The target is an anti-sigma factor antagonist from Bacillota: MGFRKEIIEREGKPPIINLYGELDIYATQDFKNDSIELLKSSQDDLYLDFTNLDYIDSTGLGALISILKESQEIGKNIYLIEVNDRIRKLFKITQLEDMFKFIGEIDE

The starting binder is an antibody Fv: VH: EVKLQQSGAELVKPGASVKLSCTASGFDLVFYQMHWVKQRPGQGLEWIGRIVPLNNDTKYDPKFQGKATITVDMYSNIAYLRLTSLTSEDTAVYYCGRQSFLDGSFLWGAGTTVTVSS VL: DIELTQSPSSVPVTLGESVSISCRSSTSLGELEGVTFLYWFLQRPGQSPQLLIYYASERASGVSDRFSGSGSGTDFTLRISRVEAGDFGVYYCLQGSTTPYTFGSGTKLEIK

Computed backbone of the complex, before any changes:
């Protein structure tokens, strides 16, 4: 099973994108474009939920960097939810850990 | 084509300041850390410091605190090294380099020669 | 600061021979998630540094498999098989585990 995402819009709260499967070259363009569009159309920050994400590669990390750059340009924050140890290791090795905001659960 | 184009050679007097530029072509600085390295004639490589363009975080070798200032302009895709209070000890070739967040690789520019002479 | 000492400081080599270059750290370079941030560069005369090896043992893209890196902790080795004319220059190790990042003292590979 490839990549799938689920957008949860919440009244008066930041939207959430639930991520499923594998975020690689075949999924990154759509994921990036949809995330940036949601950032621009929403009045709030963005949560990316990694609970069900099994895999991410360098193209997926590149998409996250692009989303982060866009969020900074429009003054919004991106939060990475429930990033598992395997994926978190990748952020550490690539030295991206300090660039992103990691949390264990969605801020209410 | 991916490259780092460094500004031309500088001949400057003691006590002056100089600002070296490093222009990125074929890639966006946001995906990299940018390093500056000094090499005096006939000597080895000395790390000056680096900047993370995405958040402007800088780290310097303490030997260069107050001597060197590293900045980036993300709009123009240029990294800079400013050197102040120049002395003969600052005569060197200065290299800029990018370090990829994604695969850890390094790519260096061709260097800029700074000569401090009376 | 972490000091990197390279040995030998220079080594004359005949084309086709193999050679090993040592980089010793004053303190153990720790691993982050199994990765040691140690790099090897070649600087040919009049040129900027070229990356050969990253993370102690990973060859950079486009680098010949004649180059290999190994080691951990305080002792690291760059091995060059079947030395070619383009391999002559000064080799530097670099540690990126702790700021300030530090270069090794350099090893000059020269024609015998």
């Amino acid at each position: 099973m490839g990549f799938r995402k689920e957008i949860i819009e919440r009244e008066g709260k930041p939207p959430i994108i639930n991520l499923y499967g594998e975020l690689d070259i075949y999924a990154t363009q759509d994921f990036k474009n949809d995330s940036i569009e949601l950032l621009k159309s929403s009045q709030d920050d963005l949560y990316l939920d990694f609970t069900n994400l099994d895999y991410i590669d360098s193209t997926g990390l590149g998409a996250l960097i692009s989303i982060l750059k866009e969020s900074q340009e429009i003054g919004k924050n991106i939060y990475l939810i429930e990033v598992n140890d395997r994926i978190r290791k990748l952020f550490k090795i690539t030295q991206l850990e300090d660039m992103f905001k990691f949390i264990g659960e969605i801020d209410e | 084509e991916v490259k780092l184009q460094q500004s031309g050679a500088e001949l400057v007097k003691p006590g002056a300041s100089v600002k070296l530029s490093c222009t990125a072509s074929g890639f966006d600085l946001v995906f990299y850390q940018m390093h500056w390295v000094k090499q005096r004639p006939g000597q080895g490589l000395e790390w000056i410091g680096r900047i993370v363009p995405l958040n402007n975080d800088t780290k310097y070798d303490p030997k260069f605190q107050g001597k060197a200032t590293i900045t980036v302009d993300m709009y123009s895709n240029i990294a800079y090294l400013r050197l102040t209070s120049l002395t003969s000890e600052d005569t060197a070739v200065y290299y800029c380099g990018r370090q990829s967040f994604l695969d850890g690789s390094f790519l260096w520019g061709a260097g800029t020669t700074v000569t401090v002479s009376s | 600061d972490i000091e990197l000492t390279q040995s030998p400081s220079s080594v004359p080599v005949t084309l086709g021979e193999s050679v090993s270059i040592s980089c010793r750290s004053s303190t153990s370079l720790g691993e982050l998630e199994g990765v040691t941030f140690l790099y090897w560069f070649l600087q040919r005369p009049g040129q900027s540094p070229q990356l050969l090896i990253y993370y102690a043992s990973e060859r950079a893209s486009g680098v010949s498999d004649r180059f290999s890196g190994s080691g951990s902790g305080t002792d690291f080795t760059l091995r060059i098989s079947r030395v070619e004319a383009g391999d002559f220059g000064v080799y530097y190790c670099l540690q990126g585990s702790t700021t300030p990042y530090t270069f090794g003292s350099g090893t000059k590979l020269e024609i015998k």

The site is mostly helical. One target stretch presents L61, G62, I65, L68, K69 and Q72, and another presents K89, K92, I93, L96 and M99, with Q95 in a loop. The result is a hydrophobic surface mixed with lysines and glutamines.

HC and LC mark the binder's heavy and light chains, each numbered sequentially. At the start, HC covers most of the hydrophobic surface, while LC CDR1 meets target K89, K92 and I93. Every structure here is a prediction, and every binding outcome is inferred from those models without measurement.

## Variant 1: HC CDR1 and CDR2

HC D28→Q, F31→Y, Q33→A and L54→F go in together, and predicted binding is much weaker than for the starting design.

In the original, HC D28 forms a salt bridge with target K69, HC F31 rests on target G62 and I65, HC Q33 hydrogen-bonds to target Q95, and HC L54 lies against target L68, K69 and M99. The swaps remove a charge and a hydrogen-bonding group while enlarging packed side chains. Any of these could hurt, and the variant has no reliable pose to inspect. The start remains the working design.

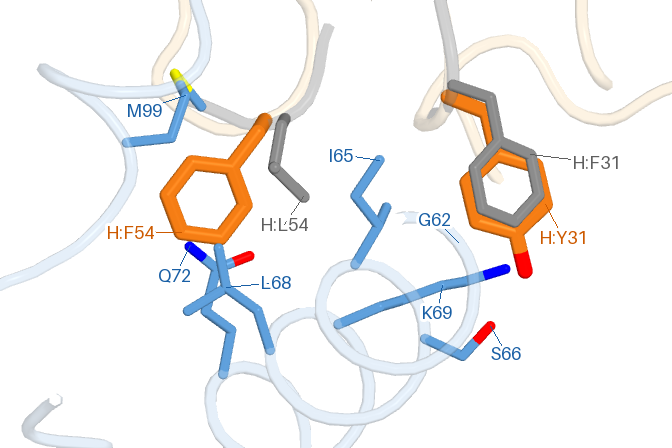
HC L54→F and F31→Y are overlaid on the earlier pose near target G62, I65, L68 and K69, with old side chains gray, new ones orange and target residues blue. Here and below, any dashes link polar atoms that lie close in one sampled model; only those that persist from model to model count as bonds in the text.

## Variant 2: LC CDR1 and CDR3

With LC F37→Y and T99→F, predicted binding is improved.

LC F37 only grazes target I93 and Q95, whereas tyrosine keeps the ring, adds a hydroxyl and hydrogen-bonds to the backbone of target I93. LC position 99 makes no consistent contact before or after. The new bond is the likelier explanation, though the swaps are not tested separately. Both enter the working design.

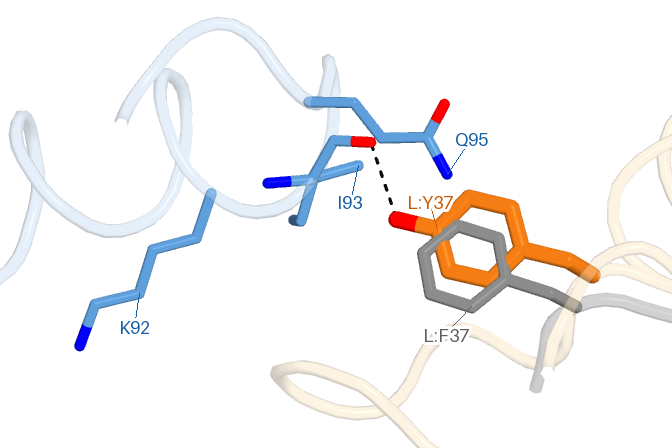
LC F37→Y is shown with target K92, I93 and Q95.

## Variant 3: HC CDR1, HC CDR2 and LC CDR3

Combining HC D28→N, F31→V and N55→Y with LC G96→A is expected to hurt badly.

Asparagine cannot keep the salt bridge to target K69, and valine offers less surface to target G62 and I65. Bulk also appears where HC N55 meets target M99 and where LC G96 brushes target Q95. The modelled complex is too uncertain to separate these effects, and none of the swaps is kept.

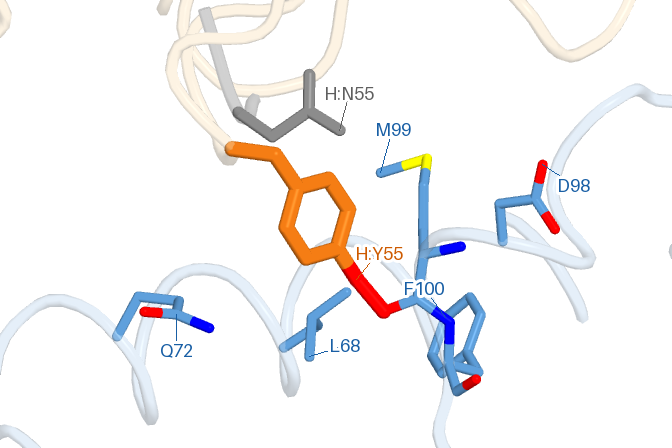
HC N55→Y is shown near target L68, Q72 and M99.

## Variant 4: HC CDR1 and CDR3, LC CDR1 and CDR2

The swaps are HC Q33→F and F101→M, plus LC T36→I and Y55→V. Predicted affinity is higher.

HC F33 gives up glutamine's hydrogen bond to target Q95 and instead lies against target Q95 and M99, while the unchanged HC Q99 picks up a bond to that glutamine. HC M101 keeps its predecessor's contacts with target L96 and M99 but trades target Q95 for I65, plausibly because a flexible chain fits this hydrophobic patch well. LC I36 has no lasting contact, and LC position 55 still only skims target I93.

Elsewhere, LC V35 gains target K89 and K92. HC D28 loses its salt bridge, HC V30 leaves target I65, and HC N55 leaves target M99. No single swap can take credit for this rearrangement, and all four carry forward.

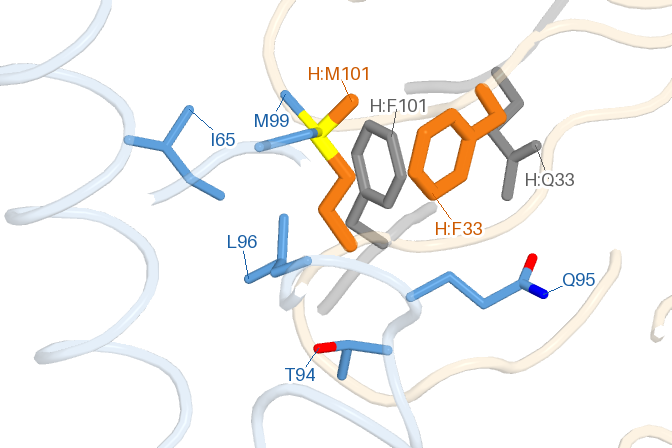
HC F101→M and Q33→F are shown with target I65, Q95, L96 and M99.

## Variant 5: HC 55 and 102, LC 37 and 54

HC N55→E and L102→V, together with LC Y37→F and Y54→L, sharply reduce predicted binding.

In the working design, LC Y37 now bonds to the backbone of target K92, which phenylalanine's side chain cannot do. HC L102 touches target L61 and the framework residue LC Y54 touches target I93, so smaller replacements may fall short. No dependable pose emerges to check this, and the set is dropped.

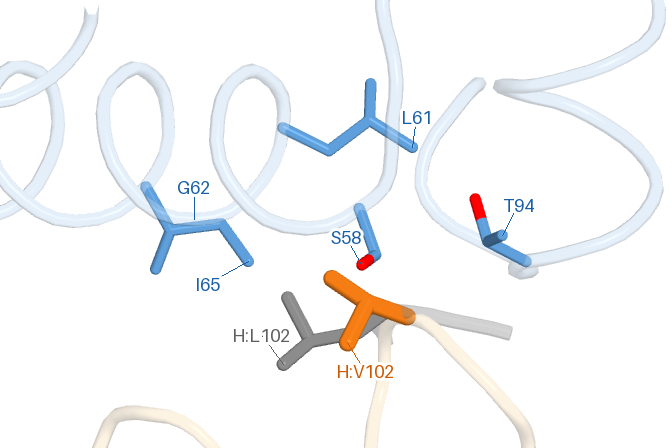
HC L102→V is shown near target S58, L61 and I65.

## Variant 6: HC 55

HC N55→H alone makes predicted affinity far lower, and is not kept.

By this point, HC N55 has only a glancing contact with target Q72, yet the histidine variant cannot be placed with confidence. The contacts do not explain this. Asparagine may support the shape of HC CDR2, which would also fit variants 3 and 5.

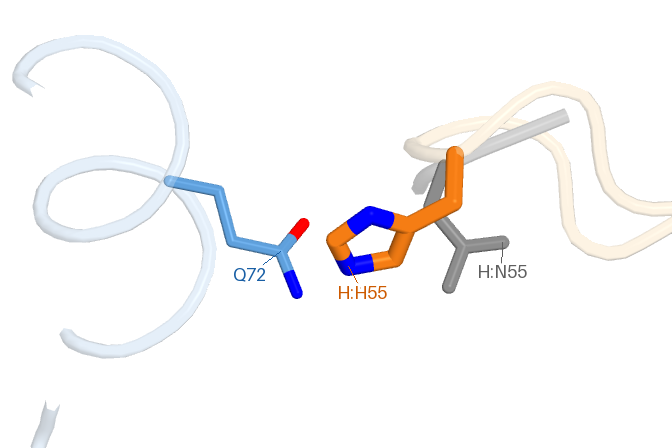
HC N55→H is overlaid on the earlier pose beside target Q72.

## Variant 7: HC 33 and 102

Pairing HC F33→L with L102→R gives much weaker predicted binding.

The first swap removes the ring lying on target Q95 and M99. The second puts a long, charged side chain where leucine meets the nonpolar target L61. Both could spoil the packing, although there is no trustworthy pose to confirm it. The working design stays as it is.

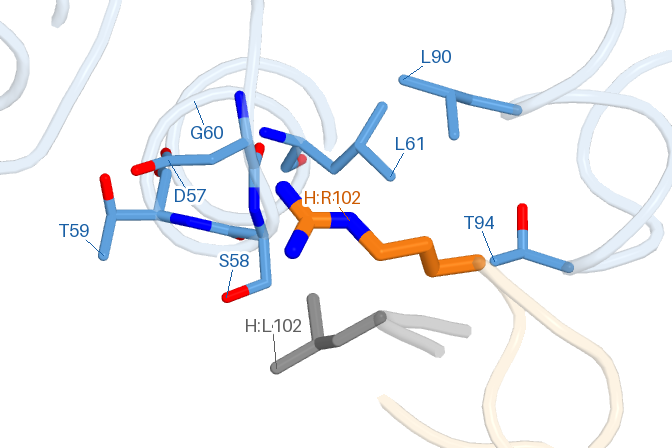
HC L102→R is overlaid on the earlier pose near target S58, L61 and T94.

## Variant 8: HC 54 and LC 37

HC L54→P with LC Y37→D is expected to hurt severely.

HC L54 now covers target L68, K69 and Q72, and proline would both shorten its reach and constrain the loop. Aspartate lacks the ring that LC Y37 lays against target K92 and Q95, as well as its hydroxyl. The prediction settles on no clear binding mode, and neither swap is retained.

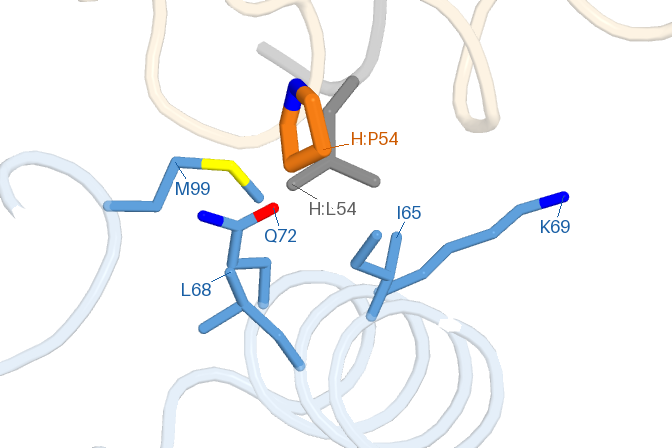
HC L54→P is shown with target L68, K69 and Q72.

## Variant 9: HC CDR2, HC CDR3 and LC CDR1

Here HC L54→N, Q99→R and G104→R accompany LC Y37→I, and predicted binding is greatly reduced.

The leucine next to target L68 turns polar, and isoleucine cannot supply tyrosine's bond to target K92. Arginines replace a hydrogen-bond partner of target Q95 and a glycine just reaching target I93 and T94. Their bulk and charge may suit this lysine-bearing site poorly, but the pose is unreliable. All four swaps are discarded.

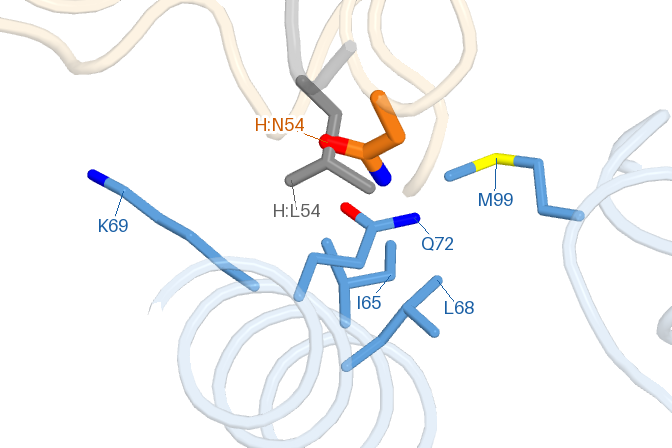
HC L54→N is shown near target L68, K69 and Q72.

## Variant 10: LC 32

The single swap LC L32→G is expected to help.

Although LC L32 touches target K92 in the starting complex, it has no persistent contact in the working design, and neither does glycine. Direct contacts therefore offer no explanation. Glycine might let LC CDR1 settle more comfortably. The swap joins the working design.

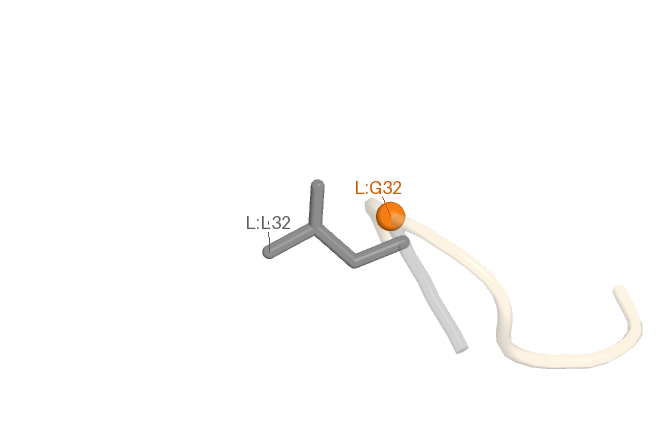
LC L32→G is shown with no target residue close enough to draw.

## Variant 11: HC 99

With HC Q99→E alone, predicted binding is far weaker.

HC Q99 hydrogen-bonds to target Q95. Glutamate has nearly the same shape, but it is charged and lacks the amide's hydrogen-bond donor. Losing that donor or burying a charge could explain why no convincing complex is predicted. Glutamine stays.

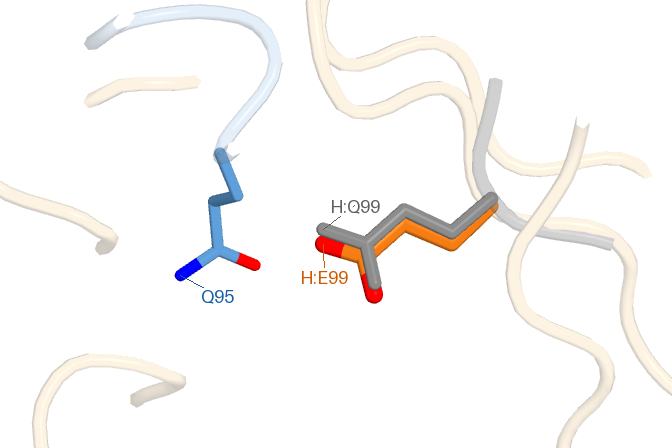
HC Q99→E is overlaid on the earlier pose next to target Q95.

## Variant 12: LC 37 and 54

LC Y37→D and Y54→R together leave predicted affinity much lower.

Neither new residue holds a contact, so the tyrosines' packing against target K92, I93 and Q95 disappears, along with the backbone bond. HC Q99 also loses target Q95, HC F33 loses target M99, and LC V35 loses target K92. The HC D28 salt bridge and some HC packing return, apparently without compensating. Both tyrosines remain in the working design.

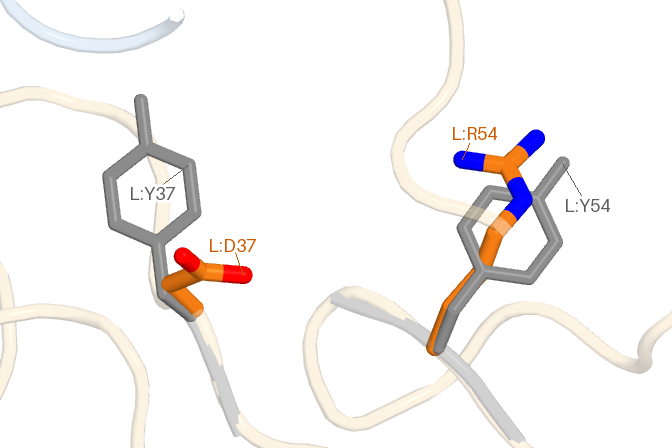
LC Y37→D and Y54→R are shown with the old binder overlaid on the new pose and no target residue near enough to draw.

## Variant 13: HC 33 and 101, LC 37 and 99

HC F33→Q and M101→F, with LC Y37→F and F99→T, restore four starting residues. Predicted binding is strongly reduced.

Locally, the contacts look reasonable. HC Q33 bonds to target Q95, HC F101 packs broadly and makes a backbone hydrogen bond with target T94, and LC F37 lies on target K92, I93 and Q95. However, the bond to the target K92 backbone is gone, HC Q99 and the LC G96 backbone both release target Q95, and LC Y54 leaves target I93. That network seems to matter more than the contacts replacing it. The reversions are not adopted.

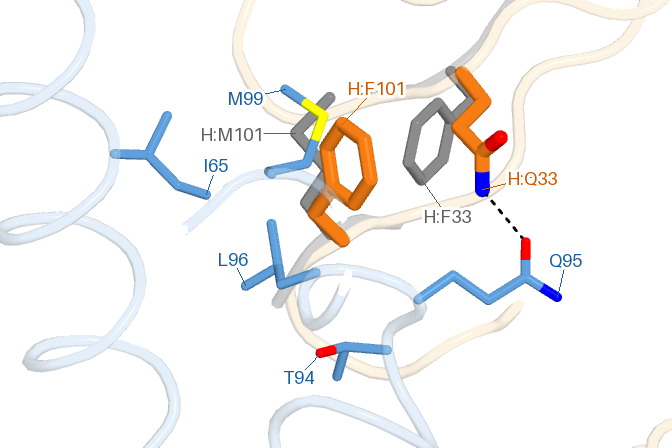
HC M101→F and F33→Q are shown with target I65, T94, Q95, L96 and M99.

## Variant 14: HC CDR2 and both CDR3 loops

For HC L54→D, N55→V and G104→R plus LC Y101→W, predicted affinity is far lower.

Aspartate brings charge next to target L68, the sensitive HC N55 is replaced, and arginine adds bulk near target I93 and T94. Tryptophan also displaces a tyrosine that hydrogen-bonds to target Q95. With no credible pose, the cause stays open, and the working design is retained.

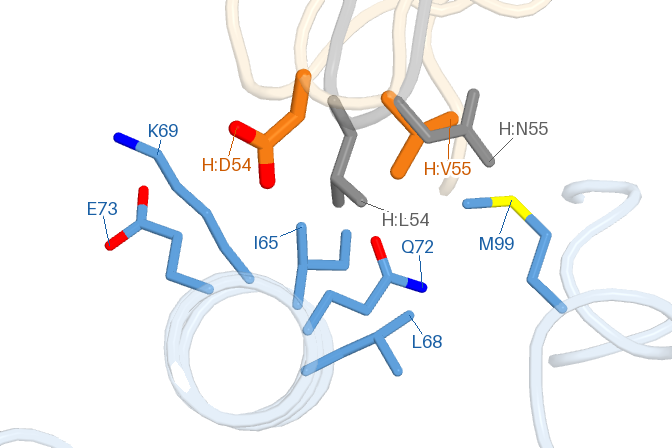
HC L54→D and N55→V are overlaid on the earlier pose near target L68, K69 and Q72.

## Variant 15: LC 37

LC Y37→S by itself makes predicted binding much weaker, and is not carried forward.

Serine keeps a hydroxyl but maintains none of tyrosine's contacts, presumably because it is too short. The pose shifts, and HC F33, HC Q99 and LC V35 lose the same contacts as in variant 12. In exchange, HC D28 pairs with target K69, HC L102 reaches target G62, and LC F99 meets target Q95. So much movement from one swap suggests that LC Y37 helps position the whole Fv.

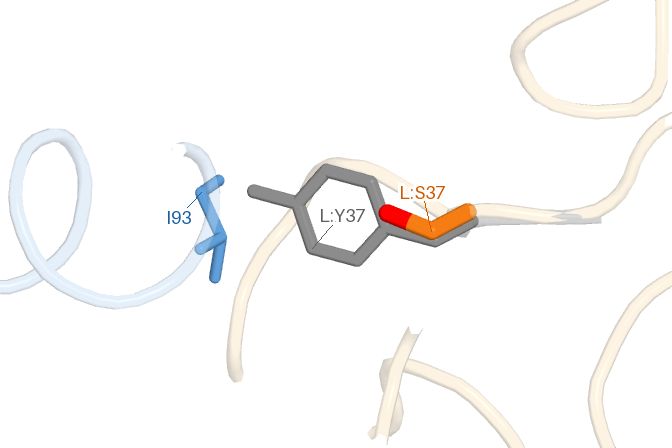
LC Y37→S is shown near target I93, with the old binder overlaid on the new pose.

## The resulting design

The best design overall is variant 10: VH: EVKLQQSGAELVKPGASVKLSCTASGFDLVFYFMHWVKQRPGQGLEWIGRIVPLNNDTKYDPKFQGKATITVDMYSNIAYLRLTSLTSEDTAVYYCGRQSMLDGSFLWGAGTTVTVSS VL: DIELTQSPSSVPVTLGESVSISCRSSTSLGEGEGVIYLYWFLQRPGQSPQLLIYVASERASGVSDRFSGSGSGTDFTLRISRVEAGDFGVYYCLQGSTFPYTFGSGTKLEIK

It carries HC Q33→F and F101→M, along with LC L32→G, T36→I, F37→Y, Y55→V and T99→F. Its predicted binding is much stronger than at the start, and its interface is modelled with confidence.

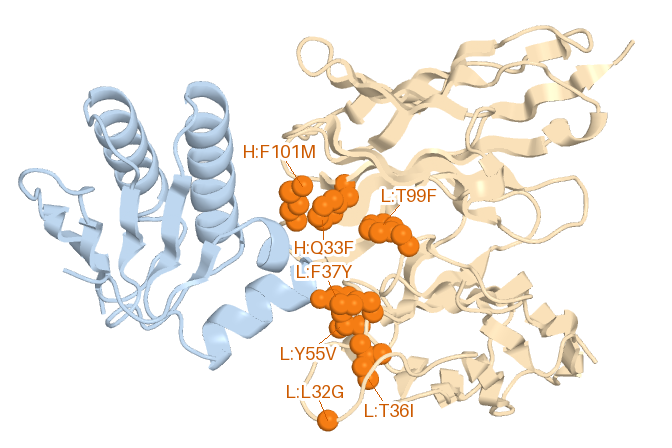
The whole final complex is shown with the target pale blue, the binder pale orange and side chains that differ from the start as orange spheres.

## What the predictions favor

Around target Q95, the predictions favor neutral hydrogen-bond partners: HC Q99, LC Y101 and the backbone of LC G96. Beside them, tyrosine at LC 37 supplies both a ring for packing and a hydroxyl that reaches the target K92 backbone.

The rest of the site favors largely hydrophobic cover. Aromatic HC F31 sits on target G62 and I65, and HC F33 on target Q95 and M99. Flexible HC M101 spans target I65, L96 and M99, while leucines at HC 54 and 102 meet target L68 and L61, respectively. LC V35, Y54 and V55 gather around target I93. Support for these choices comes from modelled contacts and grouped swaps, so it is less direct.

The clearest things to avoid are glutamate at HC 99, a short side chain at LC 37 and histidine in place of HC N55. Charged residues at HC 54, 102 or 104 also fare poorly, though only tested in combination. A salt bridge to target K69 appears dispensable, and the predictions favor keeping the packing and the hydrogen bonds around target K92 and Q95 over regaining it.